Mutating a nanobody against a DNA ligase BRCT domain

An exposed valine, on a helix that also carries an arginine and a glutamate, marks this site on the BRCT domain of DNA ligase from Chlorobium phaeovibrioides. Beside the helix runs a loop of branched hydrophobic residues followed by a serine.

The target sequence is LVNTNFEGLTVVFTGGLQRHDRSSAGELVVARGGIVVSTVSKKTGLVVAGKEAGSKLEKARKLGLRIITEDEFDALL

The starting nanobody, numbered sequentially along its chain, is QVQLVESGGGLVQPGGSLRLSCAASGRTFGLSSFWSTAWFRQAPGQGLEAVATILRRGGRTYYADSVKGRFTISRDNSKNTLYLQMNSLRAEDTAVYYCAALWFDDDDEDYWGQGTLVTVSS

Co-folded model of the target and the binder:
């Protein structure tokens, strides 16, 4: 692993990222011990919301999940 | 659309080996089409742990530190099967092991197997 900053976290990406393509962003999470999935659930540990994020962002808000921006995601790498 | 079925679990003594298999079936693309295919495990009372991952891009693999050097993930595309070779097993490897095929897309579903139990005990 590069580090363990995402260990134990299930991460969902939604919306458009400005500095990463989705595949590259996902690789950063996996290299840091995280799990990348497509579905927001109450077990989701982190939601990274880009531009024009849609229903997954709304669901994340309803579930009270941790939601961060792409800038905040980059700071956690 | 895709069904994942794990097999190969069981009871094994410390220091032993097991090979887990995850066969994919269904009318969709094979395992090599997913953004990643991976093994996860969950021990009693613990959260889900990523054990080993193969990414589509470049076939890169990642391992949890706890299994690095002992476990090897591989995929046989002709058999549409993901494997986990587990060597030098320890009691702390006892868990239900799940395979997963992950699309990593807003519109696509991830797929998970039902799990196979591995017990490492004298």
């Amino acid at each position: 692993l590069v580090n363990t900053n995402f260990e134990g976290l299930t991460v969902v990406f939604t919306g458009g990222l400005q500095r990463h393509d989705r595949s590259s962003a996902g690789e950063l999470v996996v290299a840091r011990g995280g799990i990348v999935v497509s579905t927001v659930s109450k077990k989701t540990g982190l939601v990274v919301a880009g531009k024009e994020a849609g229903s997954k962002l709304e669901k994340a808000r309803k579930l009270g999940l941790r939601i961060i921006t792409e800038d905040e995601f980059d700071a956690l790498l | 659309q895709v069904q994942l079925v794990e097999s190969g679990g069981g009871l094994v003594q410390p220091g032993g080996s097991l090979r887990l298999s995850c066969a994919a079936s269904g009318r969709t693309f094979g395992l090599s089409s997913f953004w990643s295919t991976a093994w996860f495990r969950q021990a009693p009372g613990q959260g889900l742990e990523a054990v080993a991952t193969i990414l589509r891009r470049g076939g890169r693999t990642y391992y949890a530190d706890s299994v690095k050097g002992r476990f090897t993930i591989s995929r046989d595309n002709s058999k549409n099967t993901l494997y986990l070779q587990m060597n030098s097993l320890r009691a702390e490897d006892t868990a239900v092991y799940y395979c997963a095929a992950l699309w990593f897309d807003d519109d696509d579903e991830d797929y998970w197997g039902q799990g196979t139990l591995v017990t490492v005990s004298s």

All structures and binding effects here are computed rather than measured.

That valine is target V30. In the starting model, binder W35 in CDR1 and T53 and Y62 in CDR2 gather around it, while framework F40 and A50 cover target I35. CDR3 reaches from target R22 to the loop at S38. Each mutant is made from, and compared with, the best design so far, which I call the parent sequence.

1. I'd call W35D/R60K/F104M a predicted loser for binding the target. In the parent sequence, binder W35 lies along the target helix from S23 to V30, R60 pairs with target E27, and F104 rests against target F13 and R22. The mutant cannot be placed reliably. Losing both aromatics plausibly costs buried surface, though the mutations cannot be separated.

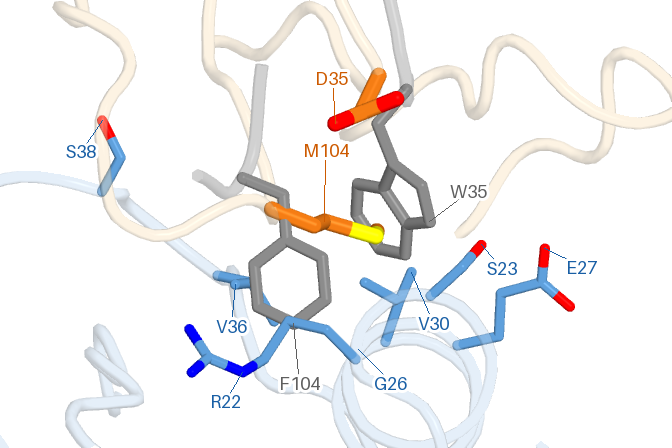
F104M and W35D near target R22, S23 and V30, with old side chains gray, new ones orange and target residues blue. Only one of the repeated predictions is pictured each time, with dashes for its possible hydrogen bonds; only those that persist from model to model count as bonds in the text.

2. Owing to R57N/D105N/D106R, the modelled complex weakens. Binder R57 normally hydrogen-bonds to target S24, the D105 backbone to target S38, and D106 pairs with target R22 and K56. The new geometry is uncertain, but I suspect repulsion when an arginine faces those positive charges.

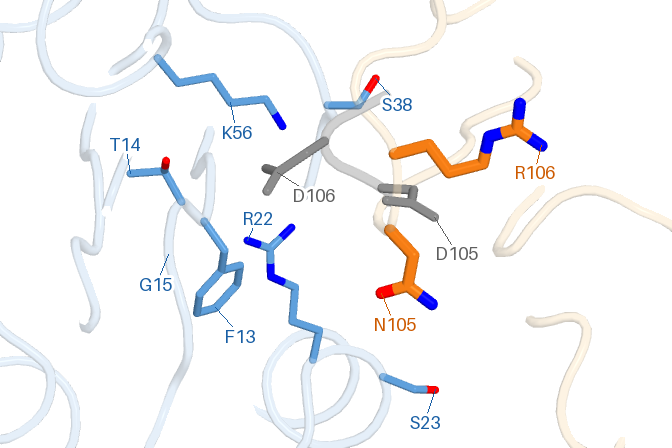
D106R and D105N with target R22, S38 and K56.

3. The E109F/D110E mutant's predicted affinity for the target decreases sharply. Binder E109 has no lasting contact, whereas D110 fits against target V37 and hydrogen-bonds to the backbone and side chain of target S38. No dependable arrangement emerges; glutamate keeps the charge but may be too long for those bonds.

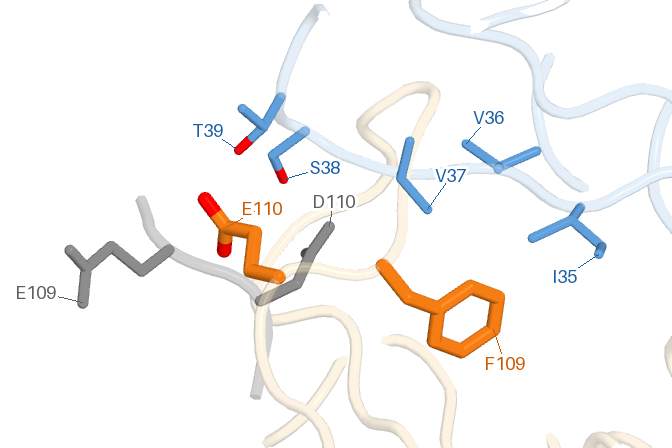
D110E and E109F laid onto the parent's pose, beside target V37, S38 and T39.

4. With L55R/D110G, predicted binding deteriorates greatly relative to the parent sequence. Binder L55 ordinarily leans on target E27. An arginine might pair with that glutamate, but the docking is too uncertain to tell. Glycine at 110, meanwhile, leaves no side chain to engage target S38.

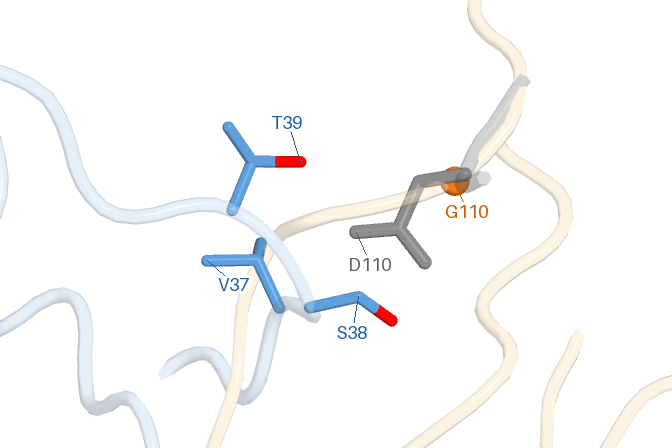
D110G laid onto the parent's pose, beside target V37, S38 and T39.

5. Against the target, W35Y makes for a much worse predicted binder. The tryptophan hydrogen-bonds to target S23 and covers target G26, E27, V30 and V36, while the tyrosine mutant finds no convincing position. In these surroundings, the smaller ring apparently cannot stand in for the indole.

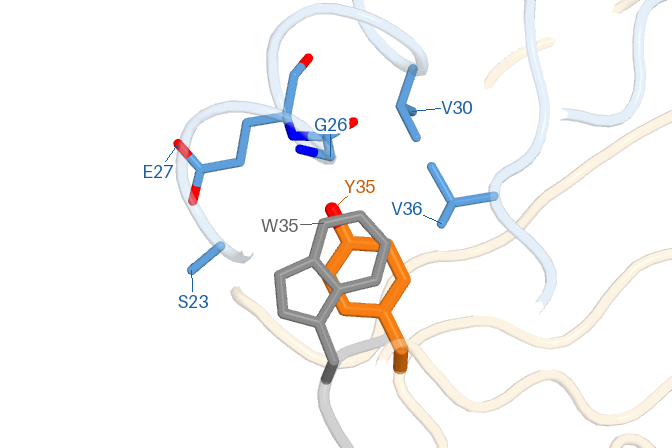
W35Y with target S23, G26, V30 and V36.

6. I'd call D110F a heavy loser for predicted binding. Its contacts cannot be trusted, but this mutation isolates binder position 110. A phenyl ring cannot reproduce the aspartate's hydrogen bonds to target S38, and any hydrophobic contact with target V37 seems not to compensate.

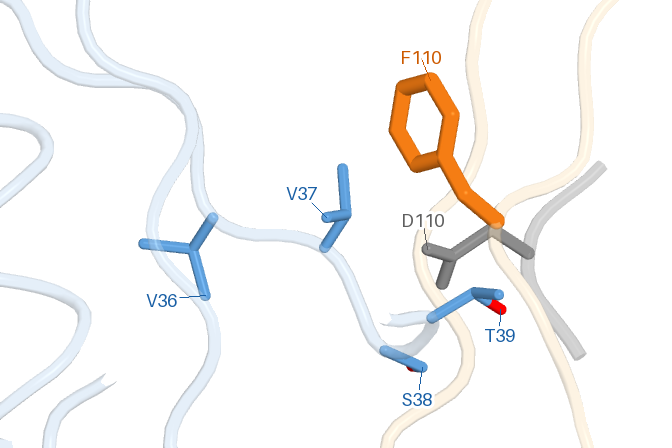
D110F laid onto the parent's pose, beside target V36, V37 and S38.

7. Owing to W35N/L55Y/D105S, the computed complex weakens severely. The binder gives up its indole over target V30, gains bulk beside target E27, and no longer docks in a defined way. Since D105 binds through its backbone, I suspect the other two mutations more.

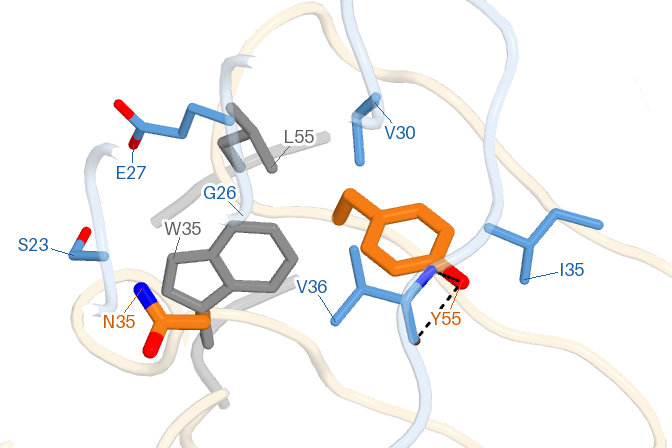
W35N and L55Y with target S23, E27 and V30.

8. The S36A/F104W/D106Y mutant's predicted affinity falls steeply. Binder S36 has no regular target partner, but F104 sits between the target's helix and loop, and D106 supplies salt bridges. Larger rings may crowd this region while removing a useful charge, although there is no trustworthy structure to check.

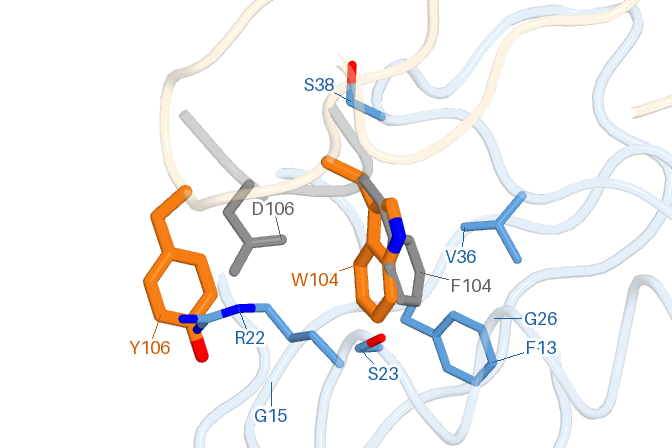
F104W and D106Y with target F13, R22 and V36.

9. With F104S/D105R, predicted binding improves, and this mutant becomes the parent sequence. Neither new residue holds a steady target contact, and binder D106 loses its salt bridges. Instead, binder W103 comes against target R22, and Y62 gains packing and a hydrogen bond with target E27, which W35 releases. I infer that CDR3 rearranges, letting W103 serve much of the patch F104 occupied.

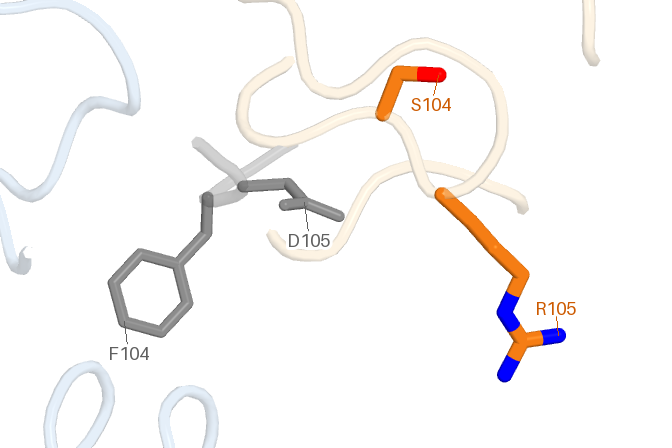
F104S and D105R, with the old binder laid onto the new pose and no target residue close enough to draw.

10. Against the target, L55M/R57G/D110Y makes for a far worse predicted binder. Binder L55 still meets target E27 in the parent sequence, and R57 only grazes target S23. The mutant's placement is unresolved, but another aromatic replacing D110 probably disrupts the bonds to target S38.

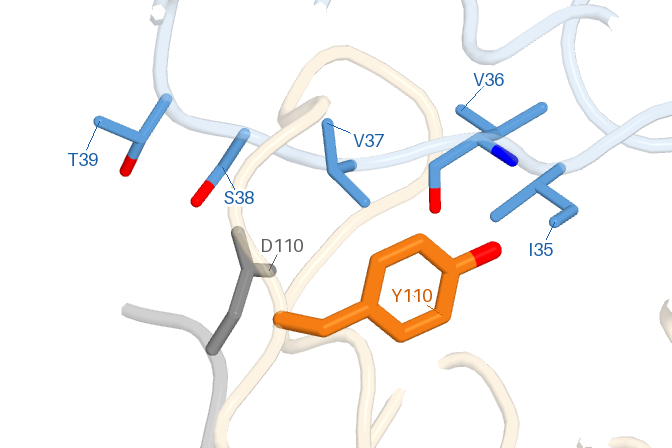
D110Y laid onto the parent's pose, beside target V37, S38 and T39.

11. I'd call W35Y/W103Y/D110E a predicted loser by a wide margin. It shrinks the binder's rings over target V30 and over target F13 and R22, and lengthens the acid at target S38. With no credible bound arrangement, any of these conservative-looking mutations could be responsible.

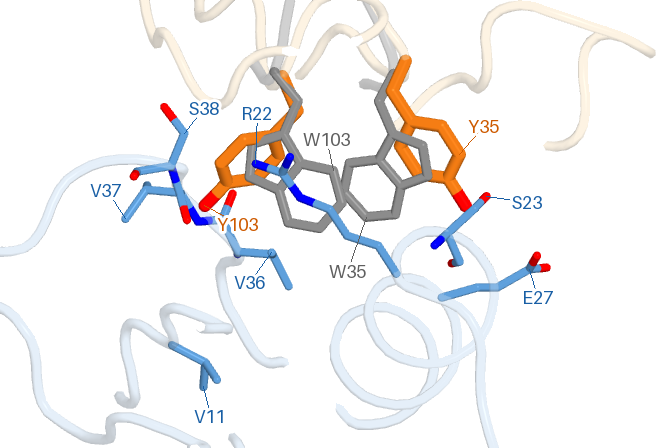
W35Y and W103Y laid onto the parent's pose, near target R22, S23 and V36.

12. Owing to E109K, the modelled complex strengthens, and the lysine is carried forward. The binder's glutamate only brushes target S38 and T39, and the lysine only brushes S38, so contacts do not explain the gain. Easing repulsion within the acidic CDR3 is one possibility.

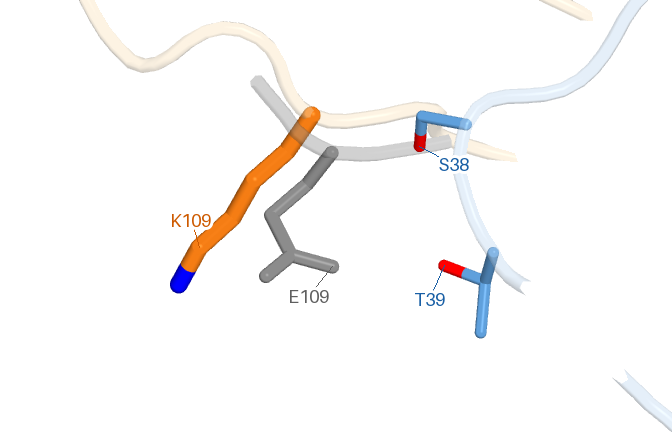
E109K beside target S38 and T39.

13. The W35Y/R56I mutant's computed affinity decreases greatly. Binder R56 has no persistent target contact, while W35 still bonds to target S23 and covers V30. The mutant has no clear binding mode, and the ring swap is my first suspect.

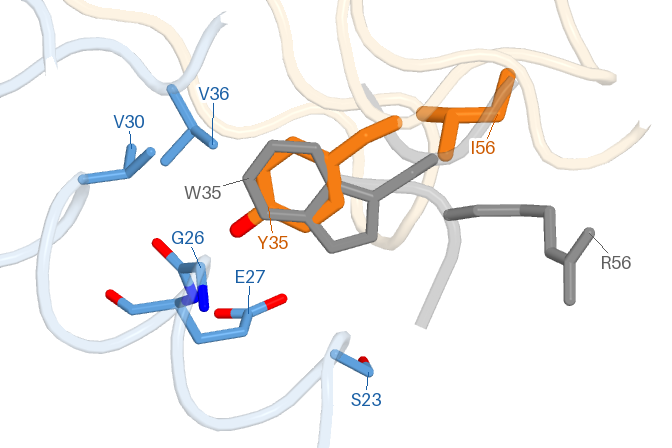
W35Y and R56I with target S23, G26 and V30.

14. With W35Y alone, predicted binding again deteriorates sharply. Nothing well defined replaces the indole's contacts with the target helix. The CDR3 mutations acquired so far have therefore not made tyrosine acceptable, and the previous loss need not involve R56I.

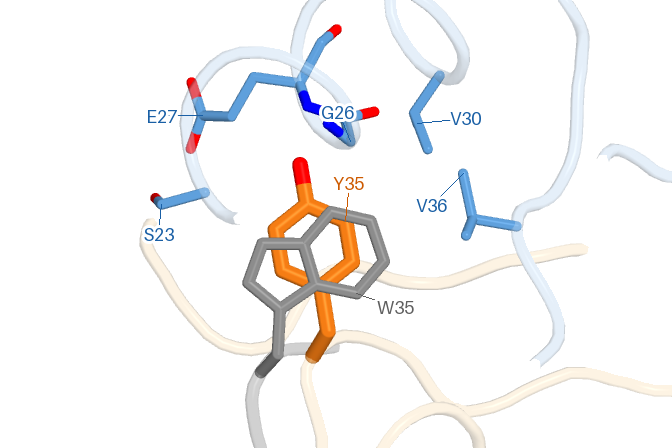
W35Y near target S23, E27, V30 and V36.

15. Against the target, Y62N/L102H makes for a much poorer predicted binder. Binder Y62 spans target L1, V30 and A31 and hydrogen-bonds to target E27, while L102 skims target V36. The new contacts are unknown, but both mutations bring polar groups to largely hydrophobic surface, a likely penalty.

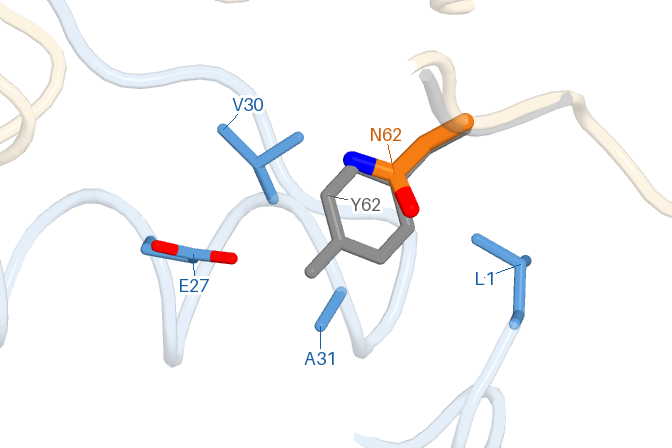
Y62N laid onto the parent's pose, near target L1, E27, V30 and A31.

16. I'd call R105T a major loser for predicted binding. Binder R105 has no stable target partner and the mutant cannot be positioned with confidence, so contacts offer no explanation. Perhaps a β-branched residue, or the lost charge, alters the shape of CDR3.

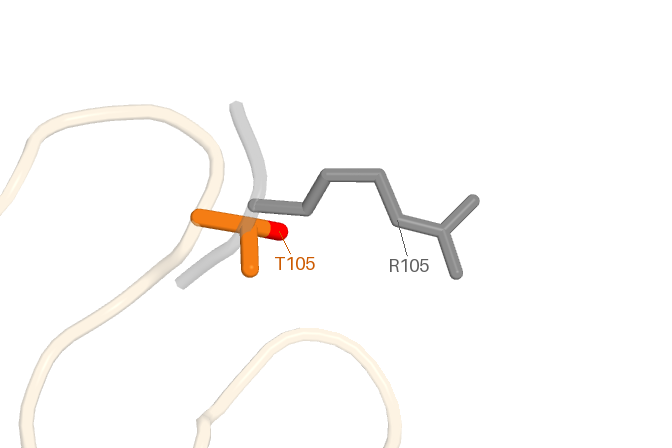
R105T, with no target residue close enough to draw.

17. Owing to W35Y/S36A/R56I, the predicted complex strengthens greatly, giving a new parent sequence. Binder Y35 still covers target G26, V30 and V36, but hydrogen-bonds to the target V36 backbone instead of S23. Binder R57 bonds to target S24 and takes over the E27 salt bridge from R60, while L55 reaches target V30. Neither A36 nor I56 steadily touches the target. Yet only S36A separates this from mutant 13, so alanine makes the difference in this combination, perhaps by changing how the neighbouring tyrosine sits. Whether R56I is needed remains untested.

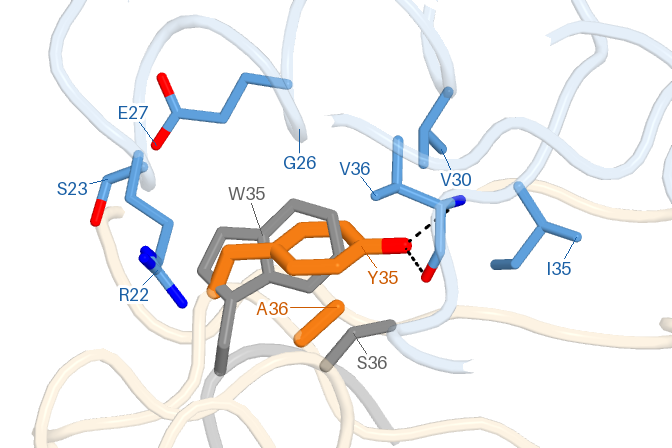
W35Y and S36A with target S23, G26, V30 and V36.

18. The Y35N mutant's predicted affinity decreases steeply. The asparagine hydrogen-bonds to the target R22 backbone but abandons the ring's contacts with target G26, V30 and V36. Binder R57 also loses its bonds to target S24 and E27, with R60 returning to E27. A hydrogen bond without the aromatic surface seems insufficient here.

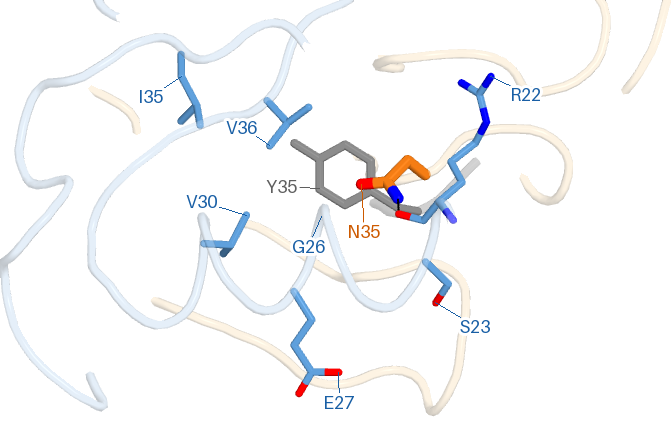
Y35N with target R22, G26, V30 and V36.

The best design is mutant 17, which carries W35Y/S36A/R56I/F104S/D105R/E109K. It has a confidently modelled interface and is predicted to bind far better than the start.

Its sequence is QVQLVESGGGLVQPGGSLRLSCAASGRTFGLSSFYATAWFRQAPGQGLEAVATILIRGGRTYYADSVKGRFTISRDNSKNTLYLQMNSLRAEDTAVYYCAALWSRDDDKDYWGQGTLVTVSS

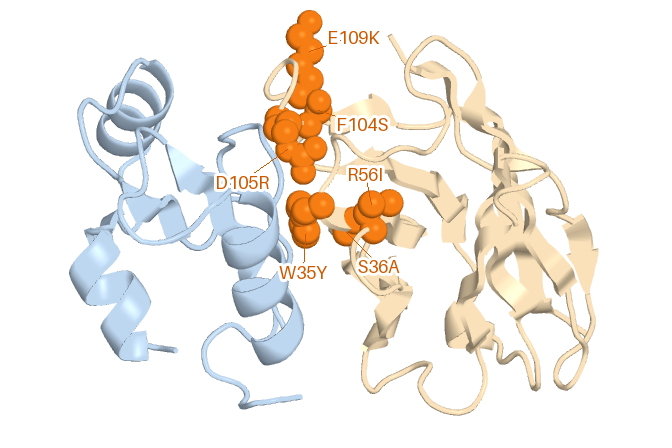
The whole final complex, with the target pale blue, the binder pale orange and side chains that differ from the start as orange spheres.

The predictions favor aromatic cover over this target's hydrophobic surface: binder Y35 over target G26, V30 and V36, Y62 over target V30 and A31, and W103 against target F13 and R22. Binder F40, A50 and L102 add nonpolar contact around target I35. Polar groups complete the final interface, with binder D110 bonded to target S38, R57 paired with target E27, D108 with target R22 and K56, and R105 now bonded to target S23.

They also favor S104 together with R105, lysine over glutamate at 109, and tyrosine at binder 35 only in the company of A36, a pairing seen only alongside I56. They argue against small polar residues at binder 35, threonine at 105, and replacing D110, since every mutant lacking that aspartate is predicted to bind far worse.